User: Which surface of carboxymuconolactone decarboxylase from Deinococci does this minibinder cover?

Target: MSIRKAIWGDNFEAIEQNLGEVDPDLYAYIRDFAYEEVLARPGLDLKTRELLAITSLIALGAPKEIATHLEGALRNGATEQEVRETIIQSALFVGFPNALAAMKTFRALLRKEGRASSRERG

Starting binder: MKIFLPDDTKEQRKQKIRINGEYSMAFGYFRNLAAHGKLTREQLAEAEALVAELDRVAGDDPFLQRKRRKYRGYLAGLRAALAAQ

Computed backbone of the complex, before any changes:
């Protein structure tokens, strides 16, 4: 099993192949910069970088990418509450429609994985 | 520095795209984990397997050889970081 499937799931290969066919030079620059130059930097851990990615993608209105990074944040040790707080905090700058859309995506992710909580209980 | 050569087949292009994406992501994550003292032996073994694949498939391809040289350097760094944990 490739490490990609363990980290990003089955859609990763199709996404990467499509991007590489659009413009292979730009694709290579993006991946080298994003992963090898930025993600690898020691100043922030993977959890923090995923939470920052979530806020940036909410601001861009990019819902397809948000689910990936919500999953990534949880995988890298963010709690459900930390993700909720990140989405709530983002509303101060991006407004309620985009923050609500992200929260709906997060709740759907939690139900799919059996993590949804009954908030009426507390 | 072009990923594709004019004579690359469709299958060769697919392989280069996969290597570019998969290896960049893997080594970005592993290098961050190593910098924070969180690299595991299993993750190092995965990095070693990726470099071994690249050693096998790079041939004379200039893009793959450039990637091979870079990732061999990253792998040496991961080994040192794990040993220091």
């Amino acid at each position: 099993m490739s490490i990609r499937k363990a980290i990003w799931g089955d859609n990763f290969e199709a996404i990467e192949q499509n991007l590489g066919e659009v413009d292979p030079d730009l694709y290579a620059y993006i991946r080298d910069f994003a992963y090898e130059e930025v993600l690898a930097r020691p100043g922030l851990d993977l959890k923090t970088r995923e939470l920052l990615a979530i806020t940036s993608l909410i601001a861009l209105g990019a819902p397809k990418e948000i689910a990936t990074h919500l999953e990534g944040a949880l995988r890298n040790g963010a709690t459900e509450q930390e993700v909720r707080e990140t989405i709530i905090q983002s509303a101060l700058f991006v407004g309620f429609p985009n923050a609500l859309a992200a929260m709906k995506t997060f709740r759907a992710l939690l139900r799919k994985e059996g993590r949804a909580s009954s908030r009426e209980r507390g | 520095m072009k990923i594709f050569l004019p004579d690359d087949t469709k299958e060769q292009r697919k392989q280069k795209i996969r290597i570019n994406g998969e290896y960049s992501m893997a080594f970005g994550y592993f290098r961050n984990l190593a910098a924070h003292g969180k690299l595991t032996r299993e993750q190092l073994a995965e990095a070693e397997a990726l470099v071994a694949e690249l050693d096998r498939v790079a041939g004379d391809d200039p893009f793959l050889q450039r990637k091979r040289r870079k990732y061999r350097g990253y792998l040496a760094g991961l080994r040192a970081a794990l040993a220091a944990q």

Model: It covers a mostly helical face, with hydrophobic residues such as Ile3, Ile7 and Trp8, the acidic Asp32 and Glu36, and a loop around Pro42. The binder's first helix makes most of the contacts. Every structure and outcome here is computed, with no binding measurements behind it. Substitutions are always in the binder, and the residues they contact are the target's. Each round is compared with the reference, the best design so far.

User: The first round is Lys14Arg. In the first helix, Lys14 packs against the target's Gln17 and makes a backbone hydrogen bond with it. What happens?

Model: The substitution is predicted to be neutral, so the reference stays. Arginine keeps both contacts, plausibly because it is also long and positive, although binder Ser24 loses its hydrogen bond to target Glu36.

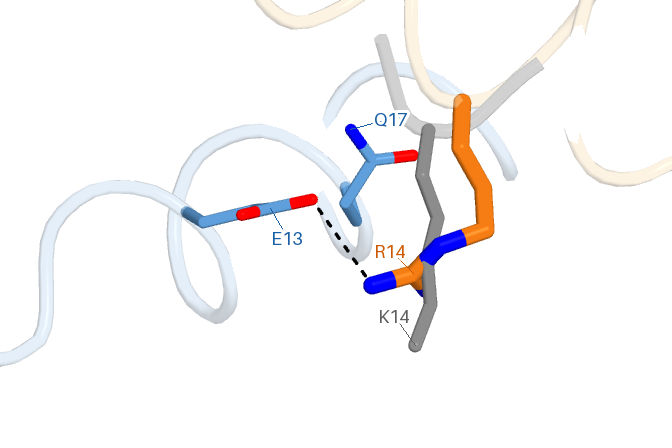
Lys14Arg near target Glu13 and Gln17, with the old side chain gray, the new one orange and target residues blue. Here and below, any dashes link polar atoms that lie close in one sampled model; only those that persist from model to model count as bonds in the text.

User: What about Glu22Gln + Asn32Ser + His36Asp, in the same helix? Glu22 forms a salt bridge with Arg4. Asn32 hydrogen-bonds to the backbone of Leu39, Arg41 and Leu44, and His36 to that of Pro42.

Model: This scores far below the reference, with no reliable placement on the target. The grip on the loop may suffer, but the three effects cannot be separated.

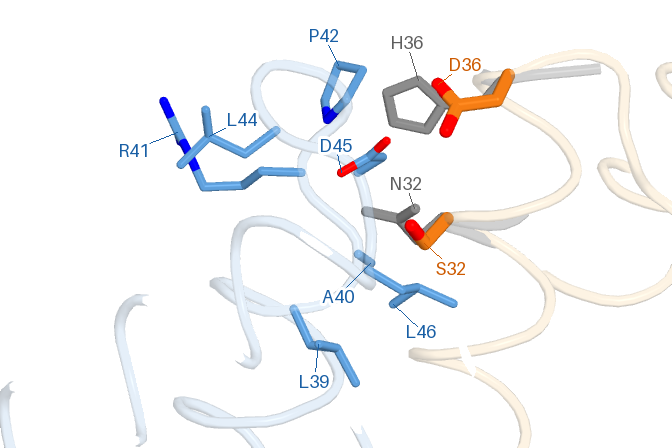
Asn32Ser and His36Asp, overlaid on the reference pose, by target Leu39, Pro42 and Asp45.

User: And Asn20Thr, where the first helix rests on Tyr27 and Ala28?

Model: It is predicted to be beneficial and becomes the reference. Threonine touches the same residues, and its methyl group may suit their nonpolar surfaces better. The gain comes even though binder Ser24 and Lys67 lose polar contacts with target Glu36.

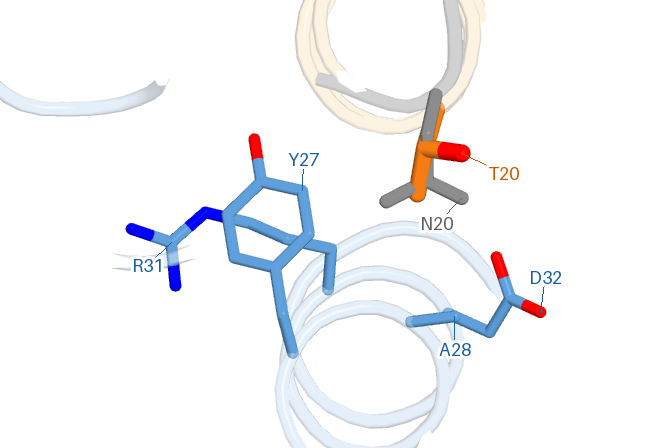
Asn20Thr beside target Tyr27 and Ala28.

User: Next is Ile3Met + Glu46Leu + Gly77Ala. Ile3, in the opening loop, touches Pro24 and Ala28. Glu46, in the second helix, packs on target Ile3 and hydrogen-bonds to its backbone. Gly77, in the third, has no lasting contact.

Model: The trio scores above the reference and is carried forward. Met3 keeps the same partners, Leu46 packs on target Ile3 and Trp8, and Ala77 makes no regular contact. Binder Arg18 now reaches Glu13, and binder Glu22 meets Trp8 and Phe12. Leucine plausibly suits the hydrophobic patch, and alanine may steady its helix, but neither is tested alone.

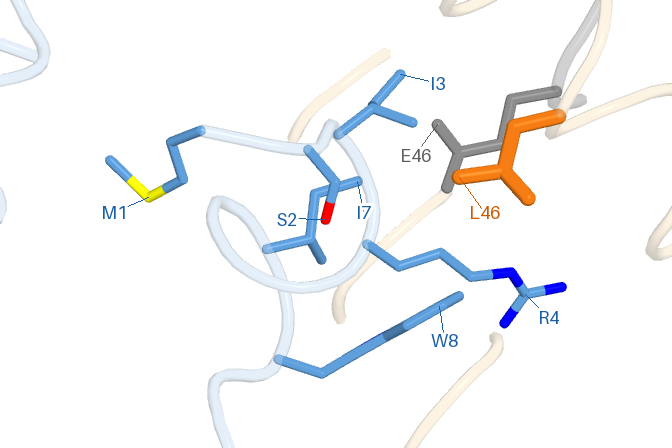
Glu46Leu among target Ile3, Arg4, Ile7 and Trp8.

User: Glu42, in the second helix, also touches target Ile3. How does Glu42Trp fare?

Model: It is predicted to be strongly deleterious, and no dependable complex emerges. That lone packing contact does little to explain so large a drop.

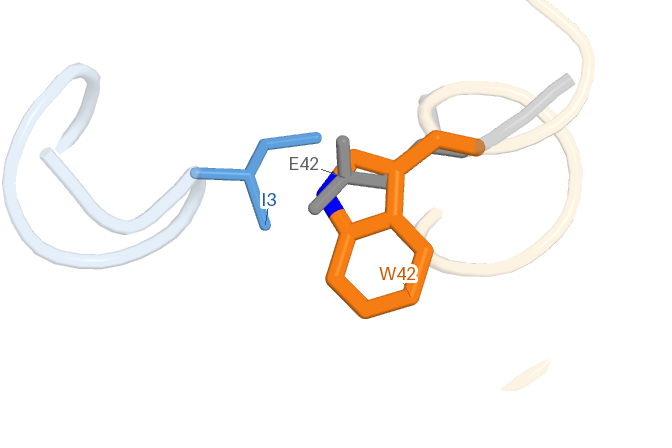
Glu42Trp, overlaid on the reference pose, beside target Ile3.

User: Ala35, late in the first helix, sits against Pro42. What does Ala35Lys do?

Model: It scores far below the reference, leaving the binding mode uncertain. A long, charged side chain may fit poorly where a methyl group meets the proline ring.

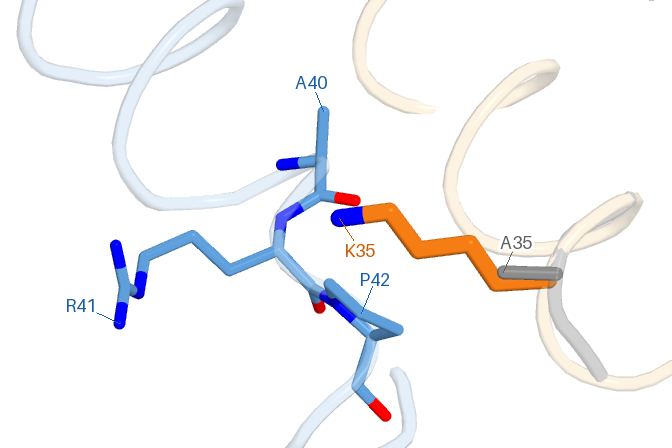
Ala35Lys, overlaid on the reference pose, near target Ala40, Arg41 and Pro42.

User: And Phe30His, in the first helix, where phenylalanine packs against Ile7?

Model: The predicted effect is strongly deleterious, with no trustworthy pose. Histidine keeps a ring, but a smaller, more polar one, probably a poorer partner for isoleucine.

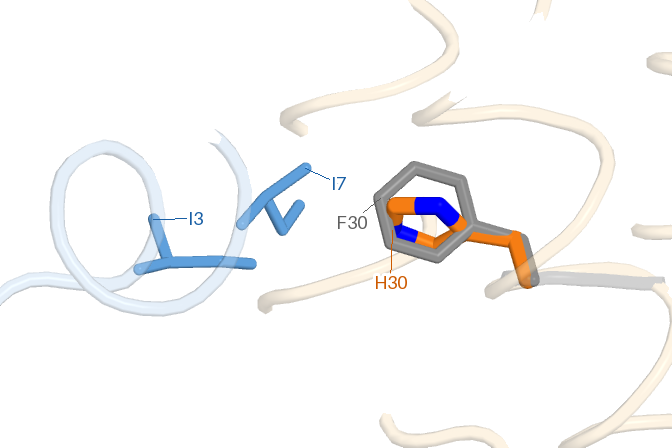
Phe30His, overlaid on the reference pose, near target Ile3 and Ile7.

User: What about Phe4Met + Lys14Arg? Phe4, in the opening loop, touches Pro24, and Lys14 still contacts Gln17.

Model: The pair is predicted to be beneficial and becomes the reference. Both positions keep their partners, so the contacts do not explain the gain. The earlier neutral result for Lys14Arg points toward the flexible methionine, but that was a different background.

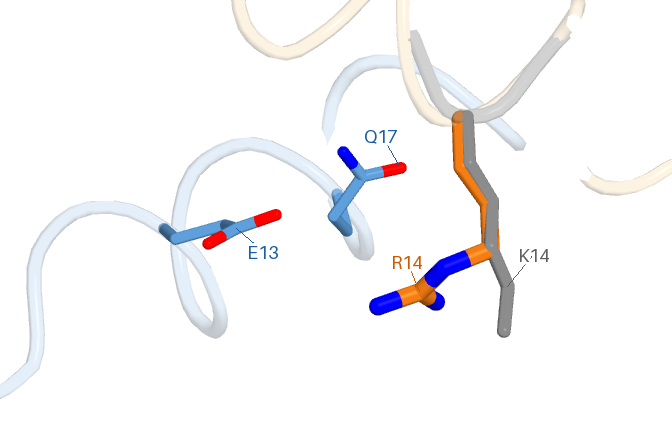
Lys14Arg near target Glu13 and Gln17.

User: Then Arg13Lys + Arg14Ile + Leu46Ile? Arg13, in the first helix, only grazes Pro24. Arg14 contacts Gln17, and Leu46 packs on Ile3, Arg4 and Trp8.

Model: This scores far below the reference and cannot be placed with confidence. Isoleucine branches close to the backbone and might fit either helical site poorly, though no single substitution can be blamed.

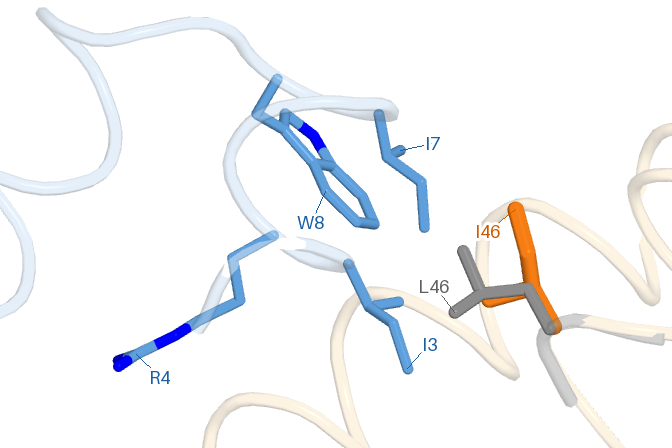
Leu46Ile among target Ile3, Arg4, Ile7 and Trp8.

User: How about Ser24Met + Gln43Ile? Ser24, midway along the first helix, lies against Arg31, Tyr35 and Glu36. Gln43, in the second, touches Ile3.

Model: Together they are predicted to be strongly deleterious, and the pose becomes unreliable. Methionine may crowd the space that serine occupies, but Gln43Ile could also contribute.

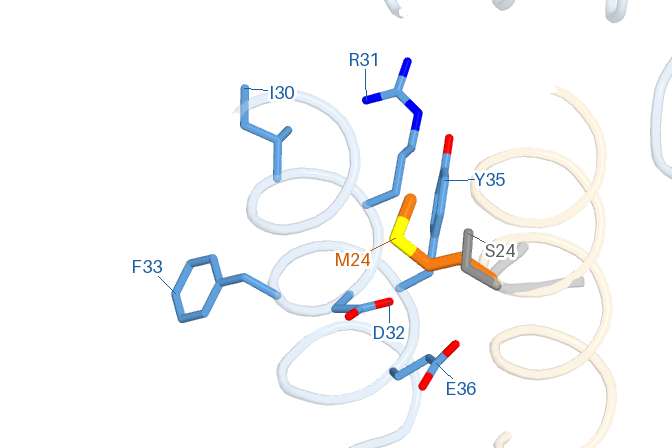
Ser24Met, overlaid on the reference pose, near target Arg31, Tyr35 and Glu36.

User: Now Arg13Met + Ala26Asn + Lys67Leu. Arg13 skims Pro24, Ala26 in the first helix packs on Trp8, and Lys67 in the third forms a salt bridge with Asp32.

Model: The variant falls far below the reference, without a credible pose. Leucine cannot form the salt bridge, and asparagine brings a polar group to a hydrophobic contact. Either might matter.

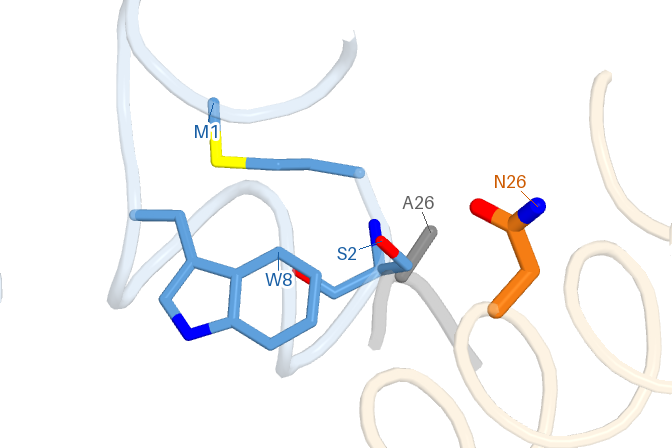
Ala26Asn near target Met1, Ser2 and Trp8.

User: What of Arg14His + Arg31Tyr? Arg14 contacts Gln17, while Arg31, in the same helix, packs on Ala40 and hydrogen-bonds to the backbone of Glu36.

Model: The prediction is strongly deleterious, with no well-defined complex. Rings may lack the flexible reach of arginine, though the two effects are not separated.

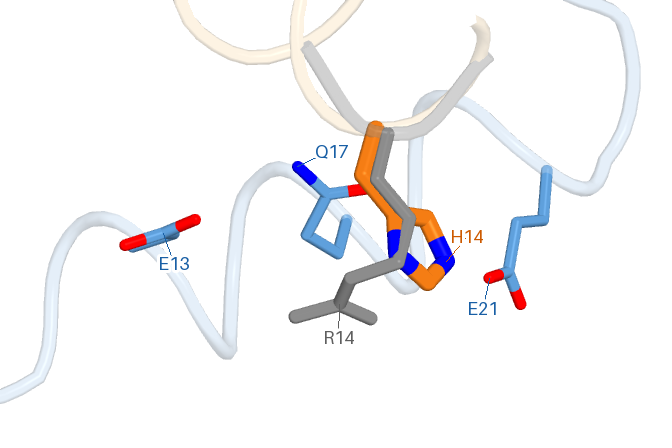
Arg14His, overlaid on the reference pose, near target Glu13, Gln17 and Glu21.

User: And Arg18Val + Phe63Tyr + Tyr74Glu? Arg18, in the first helix, packs on Glu13. In the third, Phe63 touches Ala28 and Tyr74 brushes Glu36.

Model: This scores far below the reference. Val18 still touches Glu13, Tyr63 hardly reaches Ala28, and Glu74 sits close to the like-charged Glu36. Binder Met3 and Glu22 also lose backbone hydrogen bonds with Asp25 and Trp8, respectively. Repulsion and the loss of a positive charge on an acidic surface are plausible causes, neither isolated.

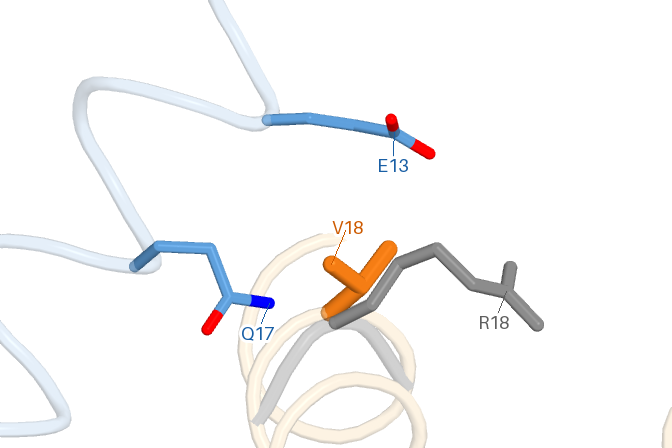
Arg18Val near target Glu13 and Gln17.

User: What does Asn32Ser do alone? Besides its hydrogen bonds to the target's backbone, Asn32 packs on Ala40, Asp45 and Leu46.

Model: It is predicted to be strongly deleterious, and no convincing pose remains. Serine is probably too short to replace an amide that both donates and accepts hydrogen bonds. This could account for the drop in round two, without clearing the other substitutions there.

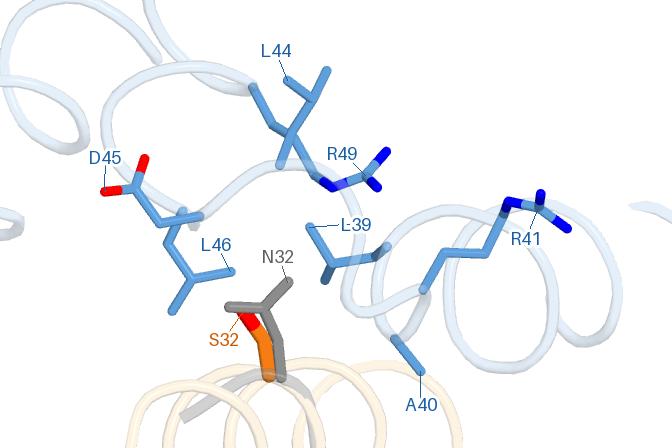
Asn32Ser, overlaid on the reference pose, near target Leu39, Arg41 and Leu44.

User: And Met3Lys? Met3 now packs on Pro24 and makes a backbone hydrogen bond with Asp25.

Model: It scores far below the reference. Lysine touches Asp25 but gives up both earlier interactions. Since isoleucine and methionine each pack on Pro24, a nonpolar side chain seems more useful here than an opposite charge.

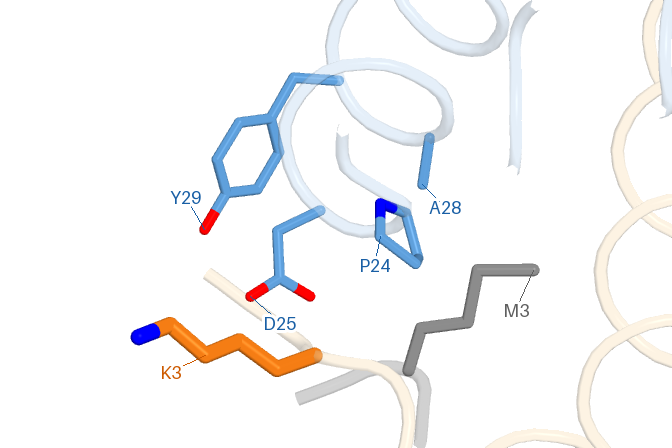
Met3Lys near target Pro24, Asp25 and Ala28.

User: What about Thr20Gln + Asn32Arg + His36Arg? Thr20 rests on Tyr27 and Ala28, while Asn32 and His36 hold the loop around Pro42.

Model: The combination is predicted to be strongly deleterious, with no secure placement. All three side chains grow longer. Losing the asparagine may again be responsible, but this round cannot establish that.

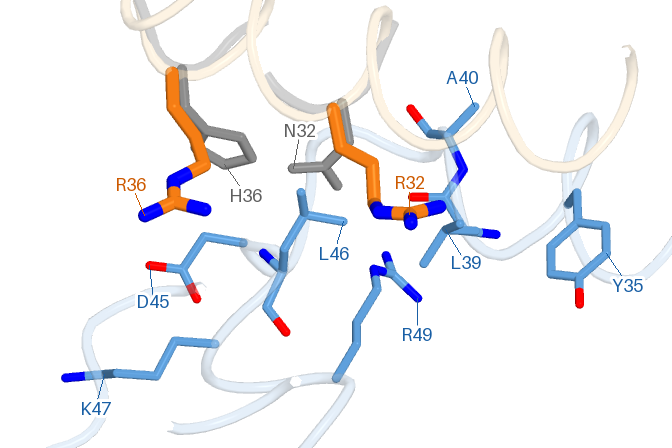
Asn32Arg and His36Arg, overlaid on the reference pose, near target Leu39, Asp45 and Leu46.

User: How does Glu42Leu fare, at the contact with target Ile3?

Model: It scores far below the reference, and its pose is unresolved. With leucine and tryptophan both disfavored, glutamate's charge or polarity may matter, although its contacts do not show why.

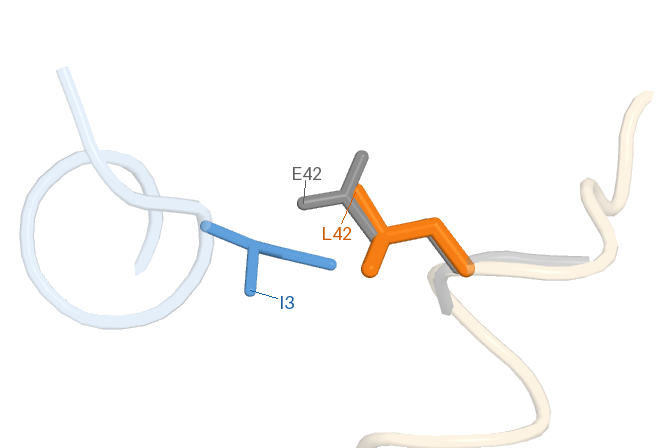
Glu42Leu, overlaid on the reference pose, beside target Ile3.

User: Which design is best overall, and what does this target want?

Model: The best comes from round eight and carries Ile3Met + Phe4Met + Lys14Arg + Asn20Thr + Glu46Leu + Gly77Ala. It scores far above the start, with a confidently predicted interface.

Final binder: MKMMLPDDTKEQRRQKIRITGEYSMAFGYFRNLAAHGKLTREQLALAEALVAELDRVAGDDPFLQRKRRKYRGYLAALRAALAAQ

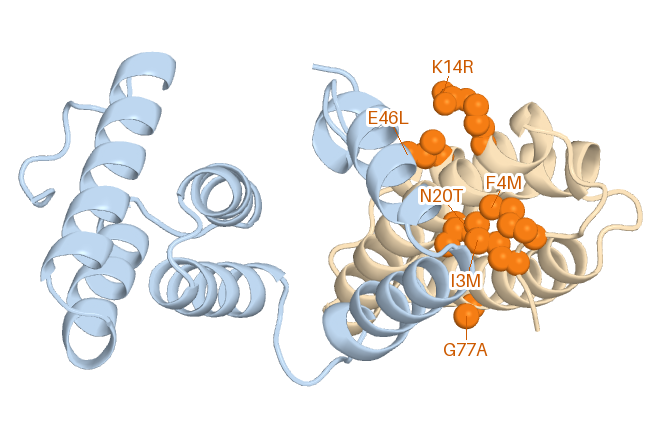
The final complex, with the target pale blue, the binder pale orange and side chains differing from the start as orange spheres.

The predictions favor nonpolar binder residues over the target's Ile3, Ile7 and Trp8, supplied by Met25, Ala26, Phe30 and Leu46, and against its Pro24, supplied by Met3 and Met4. They favor compact side chains at binder positions 20 and 35, and perhaps 24, and an asparagine at 32 to hydrogen-bond with the target's backbone. In the model, binder Tyr29 and His36 add hydrogen bonds, while Lys67, Lys70 and Tyr71 meet the target's acidic Asp32 and Glu36.

Single substitutions argue against shortening binder Asn32, putting lysine at 3 or 35 or histidine at 30, and making Glu42 hydrophobic. On weaker evidence, from combined substitutions, the predictions also disfavor removing positive charges from this interface or placing an acid beside the target's Glu36.